Target, a glycoside hydrolase from Salinicola: MLLLLLAGCSTQKAIVTRDDGPAIDGNNLSIDRILVMSAAKDALGTPYRWGGTTPSGYDCSGLVQMAYGKIGISLPRTSNEQFHALDEIDVARPGDLLFFGSGSHATHVGIYMGDRRMIHAPGNGRTVSVSSLDVRYWRKHYLGAAAPAN

Starting design, an 89-residue minibinder: SELERQYREERRHYQRLSNAYWALINAAAAAEQGSPAGAAEVIRLMGGKPPTVEEVDRRVAELVEQLRIAEERLAELARQIAALERAQQ

Predicted structure:
């Protein structure tokens, strides 16, 4: 009885990450993941724009669409559609998607870049930028990760 | 055209909610990292009194739910507009 009550009270999902080194073998980042991360890094400083999918402005899911478009992977338009279209994974690696929101509804998505950091478009008045995953809001509202690339 | 007016109105509503959501989480993140300007902005956004962490969390959750509802309404209006356009072909 007591164990069930304790287990149900604090089921906040942890953001579990694993960063691969710069090795060349098959257990390291694929070329596809490197291209996605490069595209995301090239977008740093681009203004946030609601509904944006171009270099003149991105929203969070538009940035993801642009980055994965570079490797020929077509993802749905909104973060919630992306979250539900992809299989959840337990451990995020560089290039993977990180989803945030409440319950089963994603309001935000970012691209994991290693070192407990993500690149994302964090809302109006801001630009595509890097944020720490150790900030309480991201930890508290994390929904899960997905790996569109191998 | 009435559907298009409703869509534009709902889009503006969504944009206001999104702006409120991002303003609060950016300010809260800055406050967490020790920014006095971030802390002052959280207080301003929360109605002028220093809020608890729980109060900020509750406000964020409210904004997320309002964003979800607005997204559903925008999707419904978009479907209705598309259906009308097909009927006019």
């Amino acid at each position: 009885m007591l164990l069930l009550l304790l287990a149900g009270c604090s089921t906040q999902k942890a953001i579990v990450t694993r960063d691969d080194g710069p090795a060349i073998d098959g257990n390291n980042l694929s070329i596809d993941r490197i291209l996605v991360m490069s595209a995301a890094k090239d977008a740093l400083g681009t203004p946030y724009r609601w509904g944006g999918t171009t270099p003149s402005g991105y929203d969070c899911s538009g940035l993801v669409q642009m980055a994965y478009g570079k490797i020929g992977i077509s993802l749905p338009r909104t973060s919630n559609e992306q979250f539900h279209a992809l299989d959840e994974i337990d451990v995020a690696r560089p290039g993977d998607l990180l989803f945030f929101g409440s319950g089963s509804h994603a309001t935000h998505v970012g691209i994991y870049m290693g070192d407990r950091r993500m690149i994302h478009a964090p809302g109006n008045g801001r630009t595509v930028s890097v944020s720490s995953l150790d900030v309480r809001y991201w930890r508290k509202h994390y929904l899960g990760a997905a790996a569109p690339a191998n | 055209s009435e559907l298009e007016r409703q869509y534009r109105e709902e889009r503006r509503h969504y944009q206001r909610l999104s702006n409120a959501y991002w303003a609060l989480i950016n300010a809260a993140a800055a406050a967490e990292q020790g920014s006095p300007a971030g802390a002052a902005e959280v207080i301003r956004l929360m109605g002028g009194k220093p809020p608890t962490v729980e109060e900020v969390d509750r406000r964020v959750a409210e904004l997320v739910e309002q964003l979800r509802i607005a997204e559903e309404r925008l999707a419904e209006l978009a479907r209705q507009i598309a259906a009308l356009e097909r009927a006019q072909q």

The site combines loops carrying target W50, H105 and P122 to R126, a strand bearing T107 and H108, and a helical stretch where aromatic Y137 and W138 lie between basic R136 and K140. The binder's helix 1 runs from target W50 past H108 to R136, while its helix 3 reaches from target K140 to H105. All structures and binding changes here are computed predictions, unconfirmed by measurement.

## W22M and D57Q

Swapping W22M in helix 1 and D57Q in helix 3 is predicted to make the starting design bind worse. Binder W22 originally rests against target H108, P122, G123 and W138, and binder D57 forms salt bridges with target R136 and K140. The variant cannot be placed reliably, and the cost of losing the ring cannot be separated from that of losing the charge.

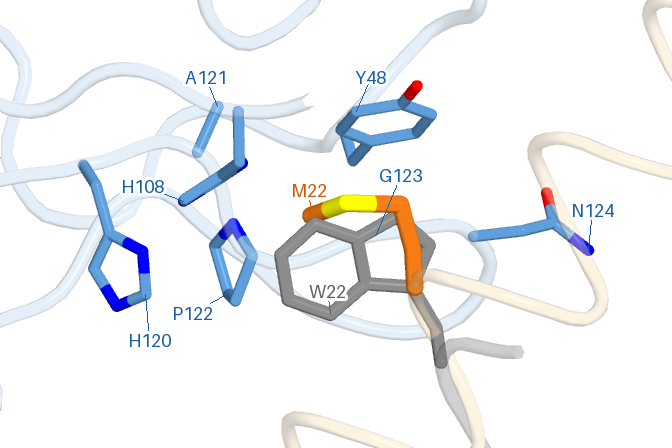
W22M near target H108, P122 and G123, with the old side chain gray, the new one orange and target residues blue. In every panel, a dashed line is a polar contact in that particular model; the description keeps to bonds found in a majority of the models.

## N19S and W22Q

With N19S and W22Q, the binder is computed to bind more weakly than the running best. Serine may be too short to keep binder N19's hydrogen bond to target N124, and glutamine offers no ring to lie against target H108 and G123. Either could matter, but there is no dependable pose to check.

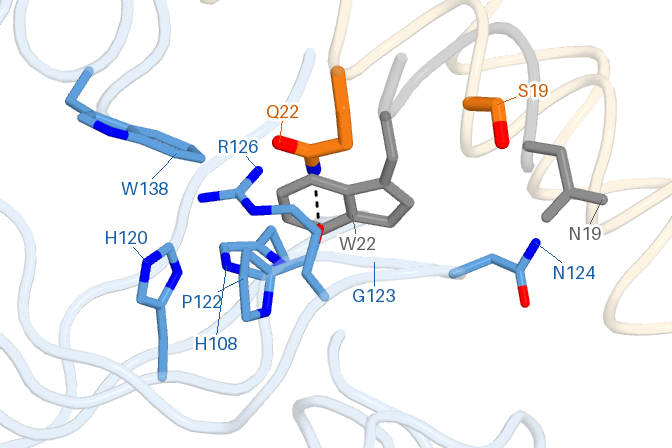
W22Q and N19S beside target H108, P122, G123 and N124.

## S18F

In the model, S18F appears to compromise binding. Binder S18, in helix 1, only grazes target Y48. A rigid phenyl ring may not fit there, though that remains an inference because the variant's position on the target is uncertain.

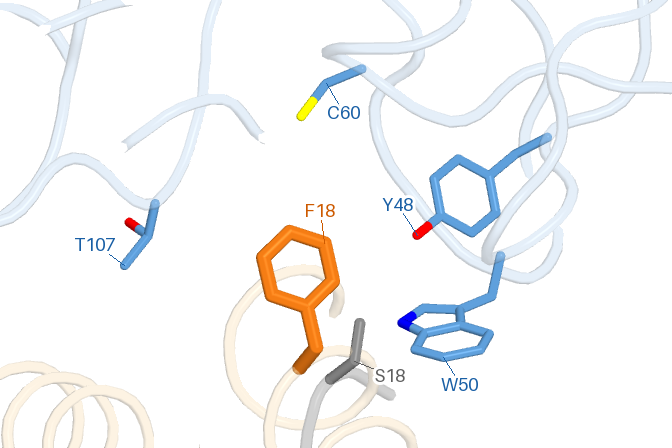
S18F among target Y48, W50, C60 and T107.

## R11E

R11E is predicted to make no real difference to binding. Both side chains lie against target W50 from helix 1, suggesting that this contact uses their carbon stems and is indifferent to charge. The swap is not kept.

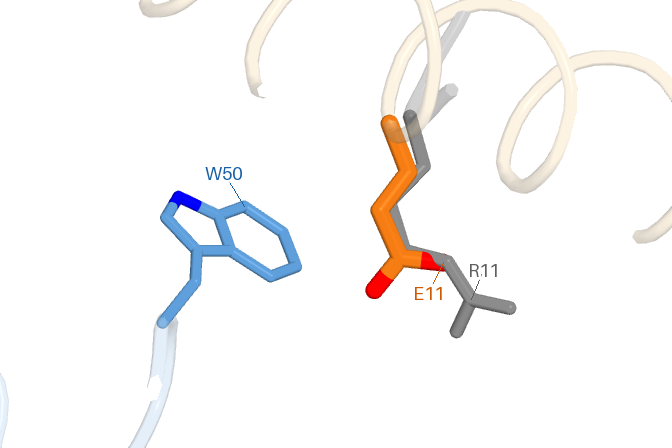
R11E next to target W50.

## D57Q

With D57Q alone, modelled binding is weaker than that of the running best. Glutamine can form hydrogen bonds but cannot replace the aspartate's salt bridges to target R136 and K140. No reliable pose emerges, but the single swap suggests that this basic patch prefers an acidic partner.

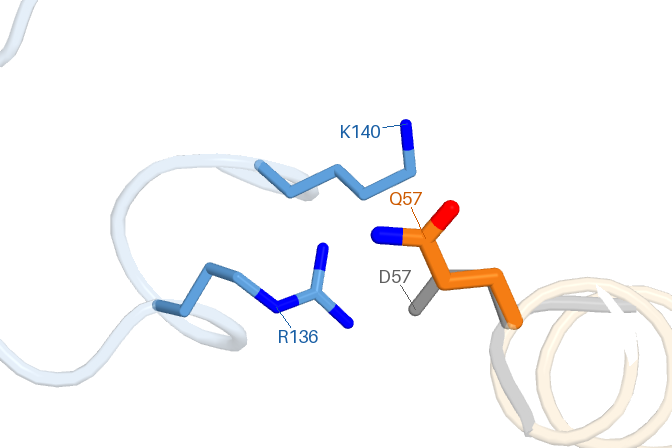
D57Q, laid onto the earlier design's pose, with target R136 and K140.

## E32Y and V53Q

Together, E32Y and V53Q appear to weaken predicted binding. Binder E32, in helix 1, touches target V135 and R136 and hydrogen-bonds to the R136 backbone, whereas binder V53, in helix 3, only brushes that arginine. Losing an acid beside it is a plausible cost, but neither swap is isolated and the new contacts are unresolved.

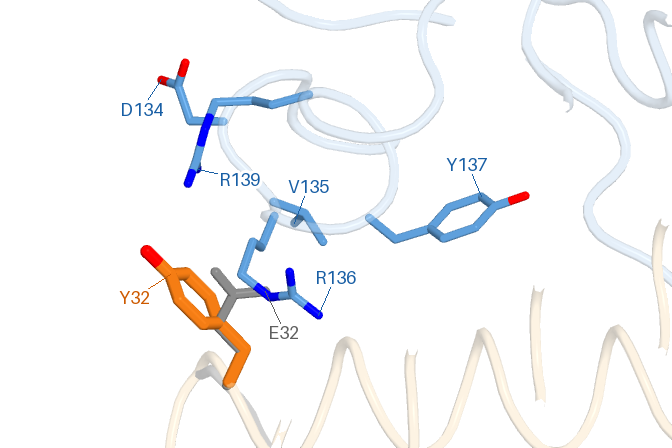
E32Y, superimposed on the earlier design's pose, near target V135, R136 and Y137.

## W22H

W22H is predicted to make the binder bind better. Tryptophan's broad packing gives way to a hydrogen bond with target H108 and a contact with G123. A compact ring with polar nitrogens may suit this spot in a way that tryptophan and the flexible methionine and glutamine do not, although those two came with other swaps.

The pose also shifts, so the gain may not be purely local. Binder Y21 loses its hydrogen bond and packing with target Y137 and settles against T107, and binder N19 loses its hydrogen bond to target N124. Binder N26 and A28 gain packing with target P122 and Y137, respectively. This variant becomes the running best.

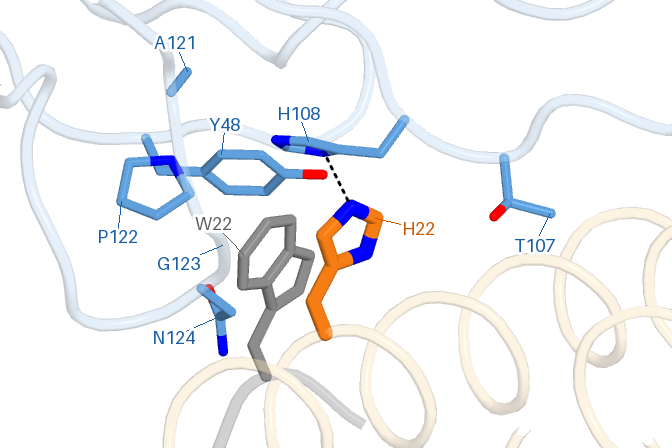
W22H with target Y48, H108, P122 and G123.

## V64M

With V64M, the binder is expected to bind about as strongly as the running best. Valine in helix 3 meets target G101, S102 and T107; the longer methionine keeps G101 and trades the others for H141. The exchange seems even, and valine stays.

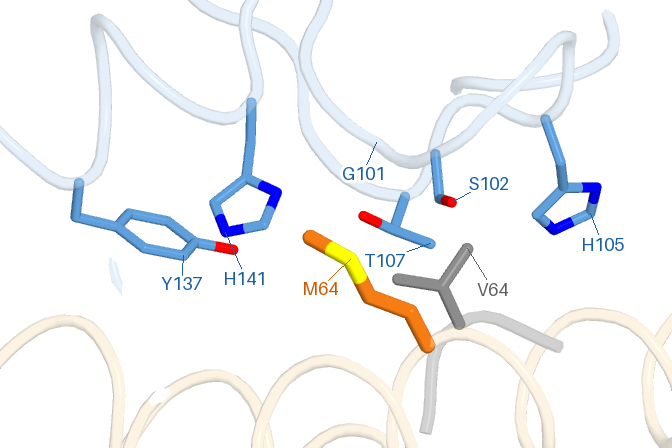
V64M among target G101, S102, T107 and H141.

## S18M and Y21N

The pair S18M and Y21N appears neutral in the prediction. Binder M18 only skims target Y48, W50 and T107, while binder N21 gives up tyrosine's hydrogen bond and packing with target T107. Binder H22 gains contact with target Y48, and binder A28 and V56 lose contact with target Y137. The contacts do not explain why these losses cost so little. Neither swap is carried forward.

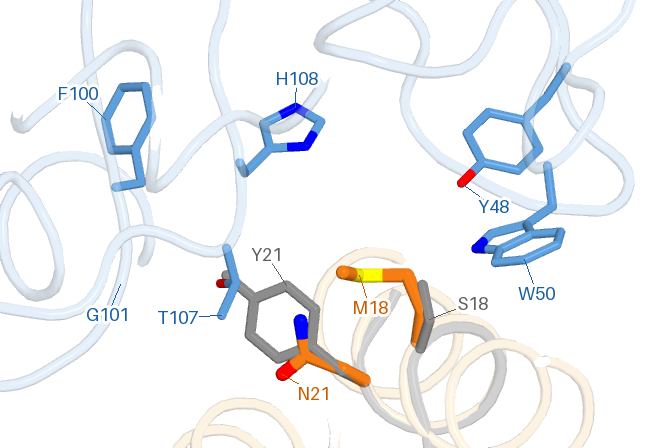
Y21N and S18M near target Y48, W50, T107 and H108.

## Y14F and Y21L

Y14F with Y21L is predicted to make binding far worse. In the running best, binder Y14 leans on target W50, and binder Y21 both touches and hydrogen-bonds to target T107. The swaps remove two hydroxyls and one ring, leaving no trustworthy pose. Since the Y21N variant lost the same hydrogen bond without evident harm, that loss alone is an unlikely explanation.

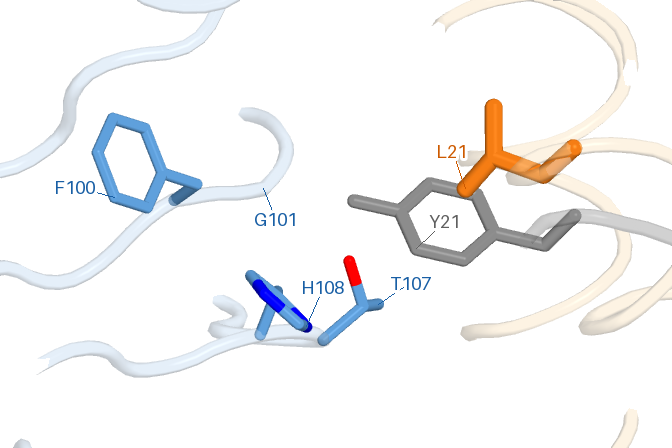
Y21L with target F100, G101, T107 and H108.

## R68H

Carrying R68H, the binder is computed to bind more weakly than the running best. Binder R68 extends from helix 3 to lie against target H105. A shorter, stiffer histidine may be unable to copy that contact, though the variant cannot be positioned well enough to tell.

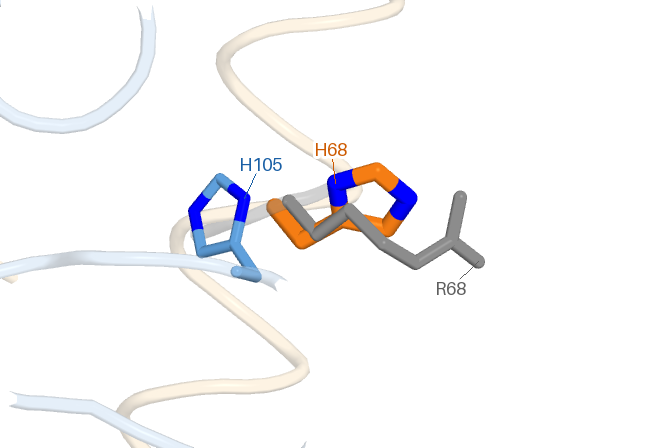
R68H beside target H105.

## A30D

In the model, A30D appears to boost binding greatly. Alanine at this helix 1 position has no lasting contact with the target, whereas aspartate forms a salt bridge with target R126. The gain probably comes from adding a charge pair without giving up an existing contact. A30D joins W22H in the running best.

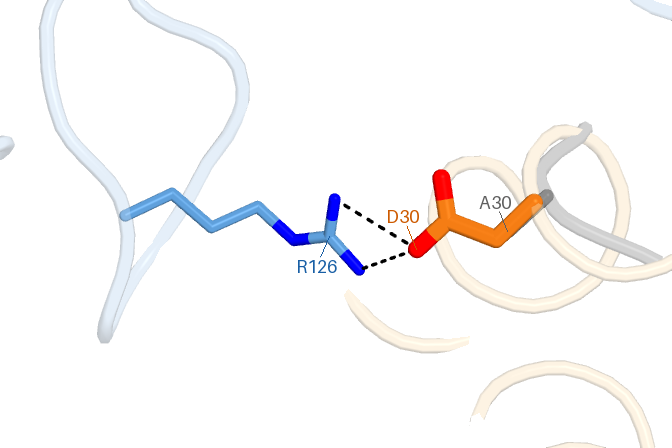
A30D beside target R126.

## I25E and V60F

I25E and V60F together are predicted to make the binder bind far worse. Binder E25 still touches target W138, but puts a charge where isoleucine offered a nonpolar surface. The bulkier binder F60 keeps contact with target H141 and adds Y137.

Binder H22 and E71 lose their hydrogen bonds to target H108 and H105, while binder H22 and E32 gain ones to the backbone of target P122 and Y137. Partial burial of the acid or crowding by the ring could each be responsible.

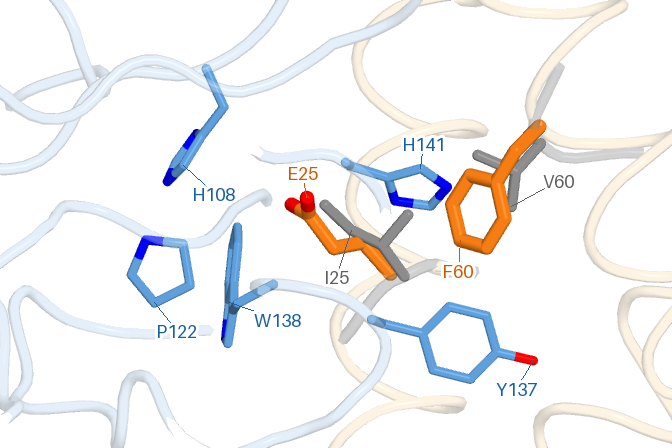
I25E and V60F among target Y137, W138 and H141.

## N19E

With N19E, predicted binding is about as strong as that of the running best. Binder N19 by now makes only glancing contact with target N124, and glutamate finds no steady partner. There seems little to lose here, and asparagine stays.

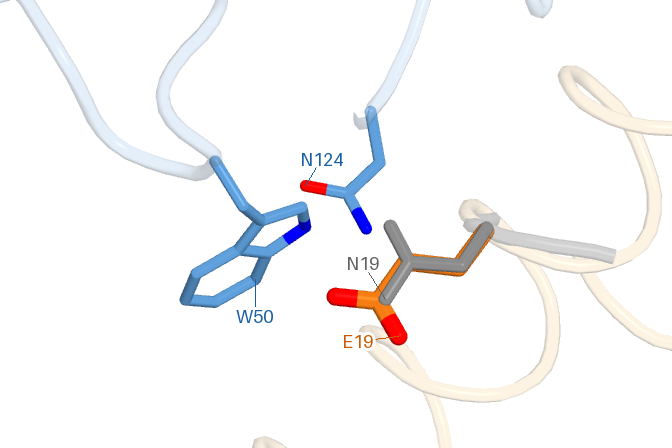
N19E with target W50 and N124.

## R68E

R68E appears neutral in the calculation. Glutamate lies against target H105 as arginine does, despite the opposite charge. Taken with R68H, this suggests that a flexible carbon stem matters more than the charge at its tip. The running best keeps arginine.

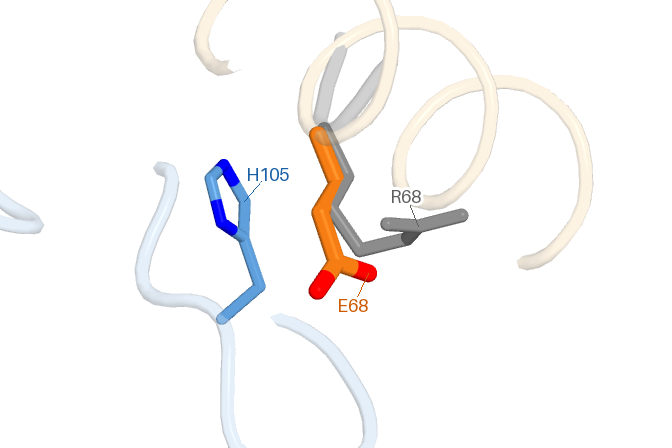
R68E beside target H105.

## I25S and A29V

I25S with A29V is predicted to make the binder bind far better. Binder position 25 leaves target W138, and its new serine touches and hydrogen-bonds to target Y137. One helical turn along, valine packs against target Y137 and W138, where alanine hardly reached V135 and W138.

Binder E32 moves its backbone hydrogen bond from target R136 to Y137 and packs there too, and binder D57 gains a hydrogen bond to target H141. Shrinking one side chain while enlarging the other may fit the aromatic pair more closely, but neither swap can be credited alone. Both enter the running best.

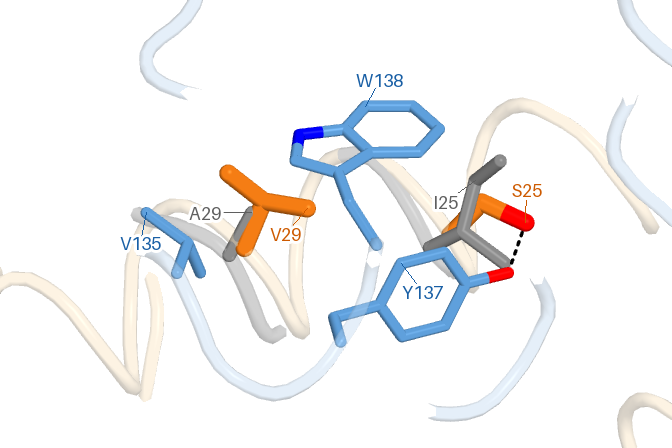
A29V and I25S with target V135, Y137 and W138.

## E32W

With E32W, the binder is expected to bind more weakly than the running best. Binder E32 contacts target V135, R136 and Y137, with a salt bridge to R136 and a hydrogen bond to the Y137 backbone. Tryptophan retains only packing against R136, and binder D57 loses its hydrogen bond to target H141. Bulk seems a poor substitute for these polar links.

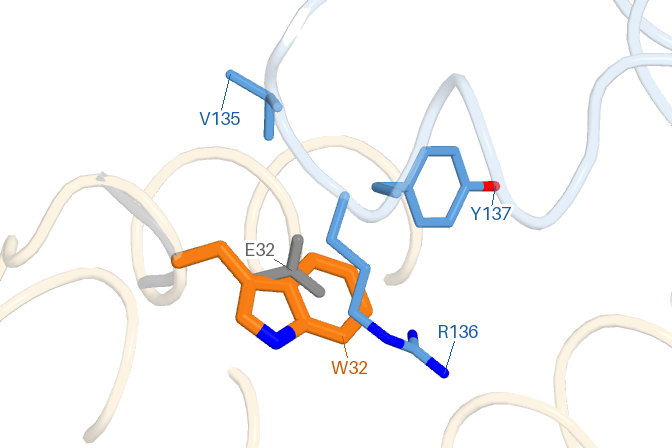
E32W with target V135, R136 and Y137.

## L67Q

L67Q appears to leave predicted binding about the same. Glutamine preserves leucine's contact from helix 3 to target T107, which may explain the tolerance. Binder S18 gains a hydrogen bond to target W50 and binder V60 a contact with target Y137, without clear benefit. The swap is not kept.

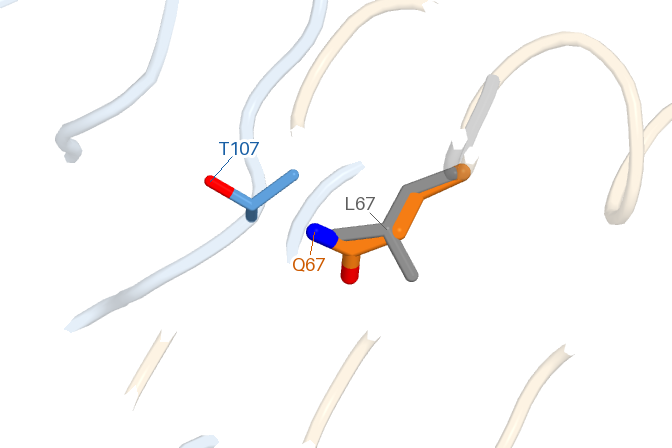
L67Q next to target T107.

## The best design

The best design carries W22H, I25S, A29V and A30D, all in helix 1. It is predicted to bind far better than the start, and its interface is modelled with confidence.

Final sequence: SELERQYREERRHYQRLSNAYHALSNAAVDAEQGSPAGAAEVIRLMGGKPPTVEEVDRRVAELVEQLRIAEERLAELARQIAALERAQQ

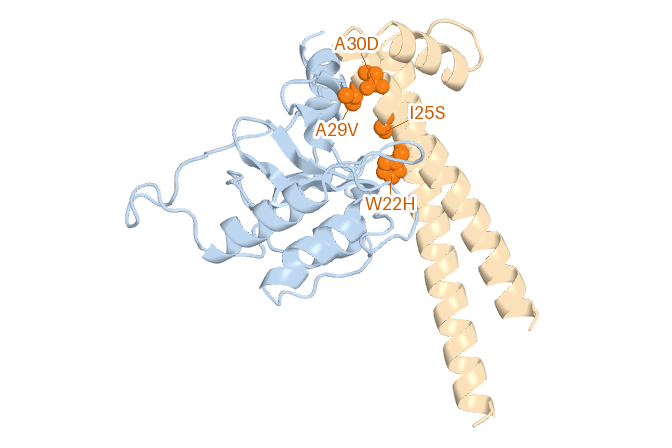
The whole final complex, with the target pale blue, the binder pale orange and side chains that differ from the start as orange spheres.

## What this target wants

The predictions favor acidic side chains facing the target's arginines: binder D30 for target R126, and binder E32 and D57 for target R136. They favor histidine at binder position 22, hydrogen-bonded to target H108. Against target Y137 and W138, they favor a small hydroxyl side chain at binder position 25 combined with a compact nonpolar one at 29.

Binder Y14 on target W50, Y21 on target T107, N26 on target P122 and E71 on target H105 extend the modelled interface, though no single swap tests them. Binder positions 11, 19, 64 and 67 tolerate the swaps tried, and 68 accepts a flexible side chain of either charge.

The predictions argue against giving up the binder's acids at 32 or 57, or placing phenylalanine at 18 or histidine at 68. Methionine and glutamine at 22 appear only in pairs predicted to bind worse. The largest predicted losses come from Y14F with Y21L and from I25E with V60F, so both combinations are best avoided.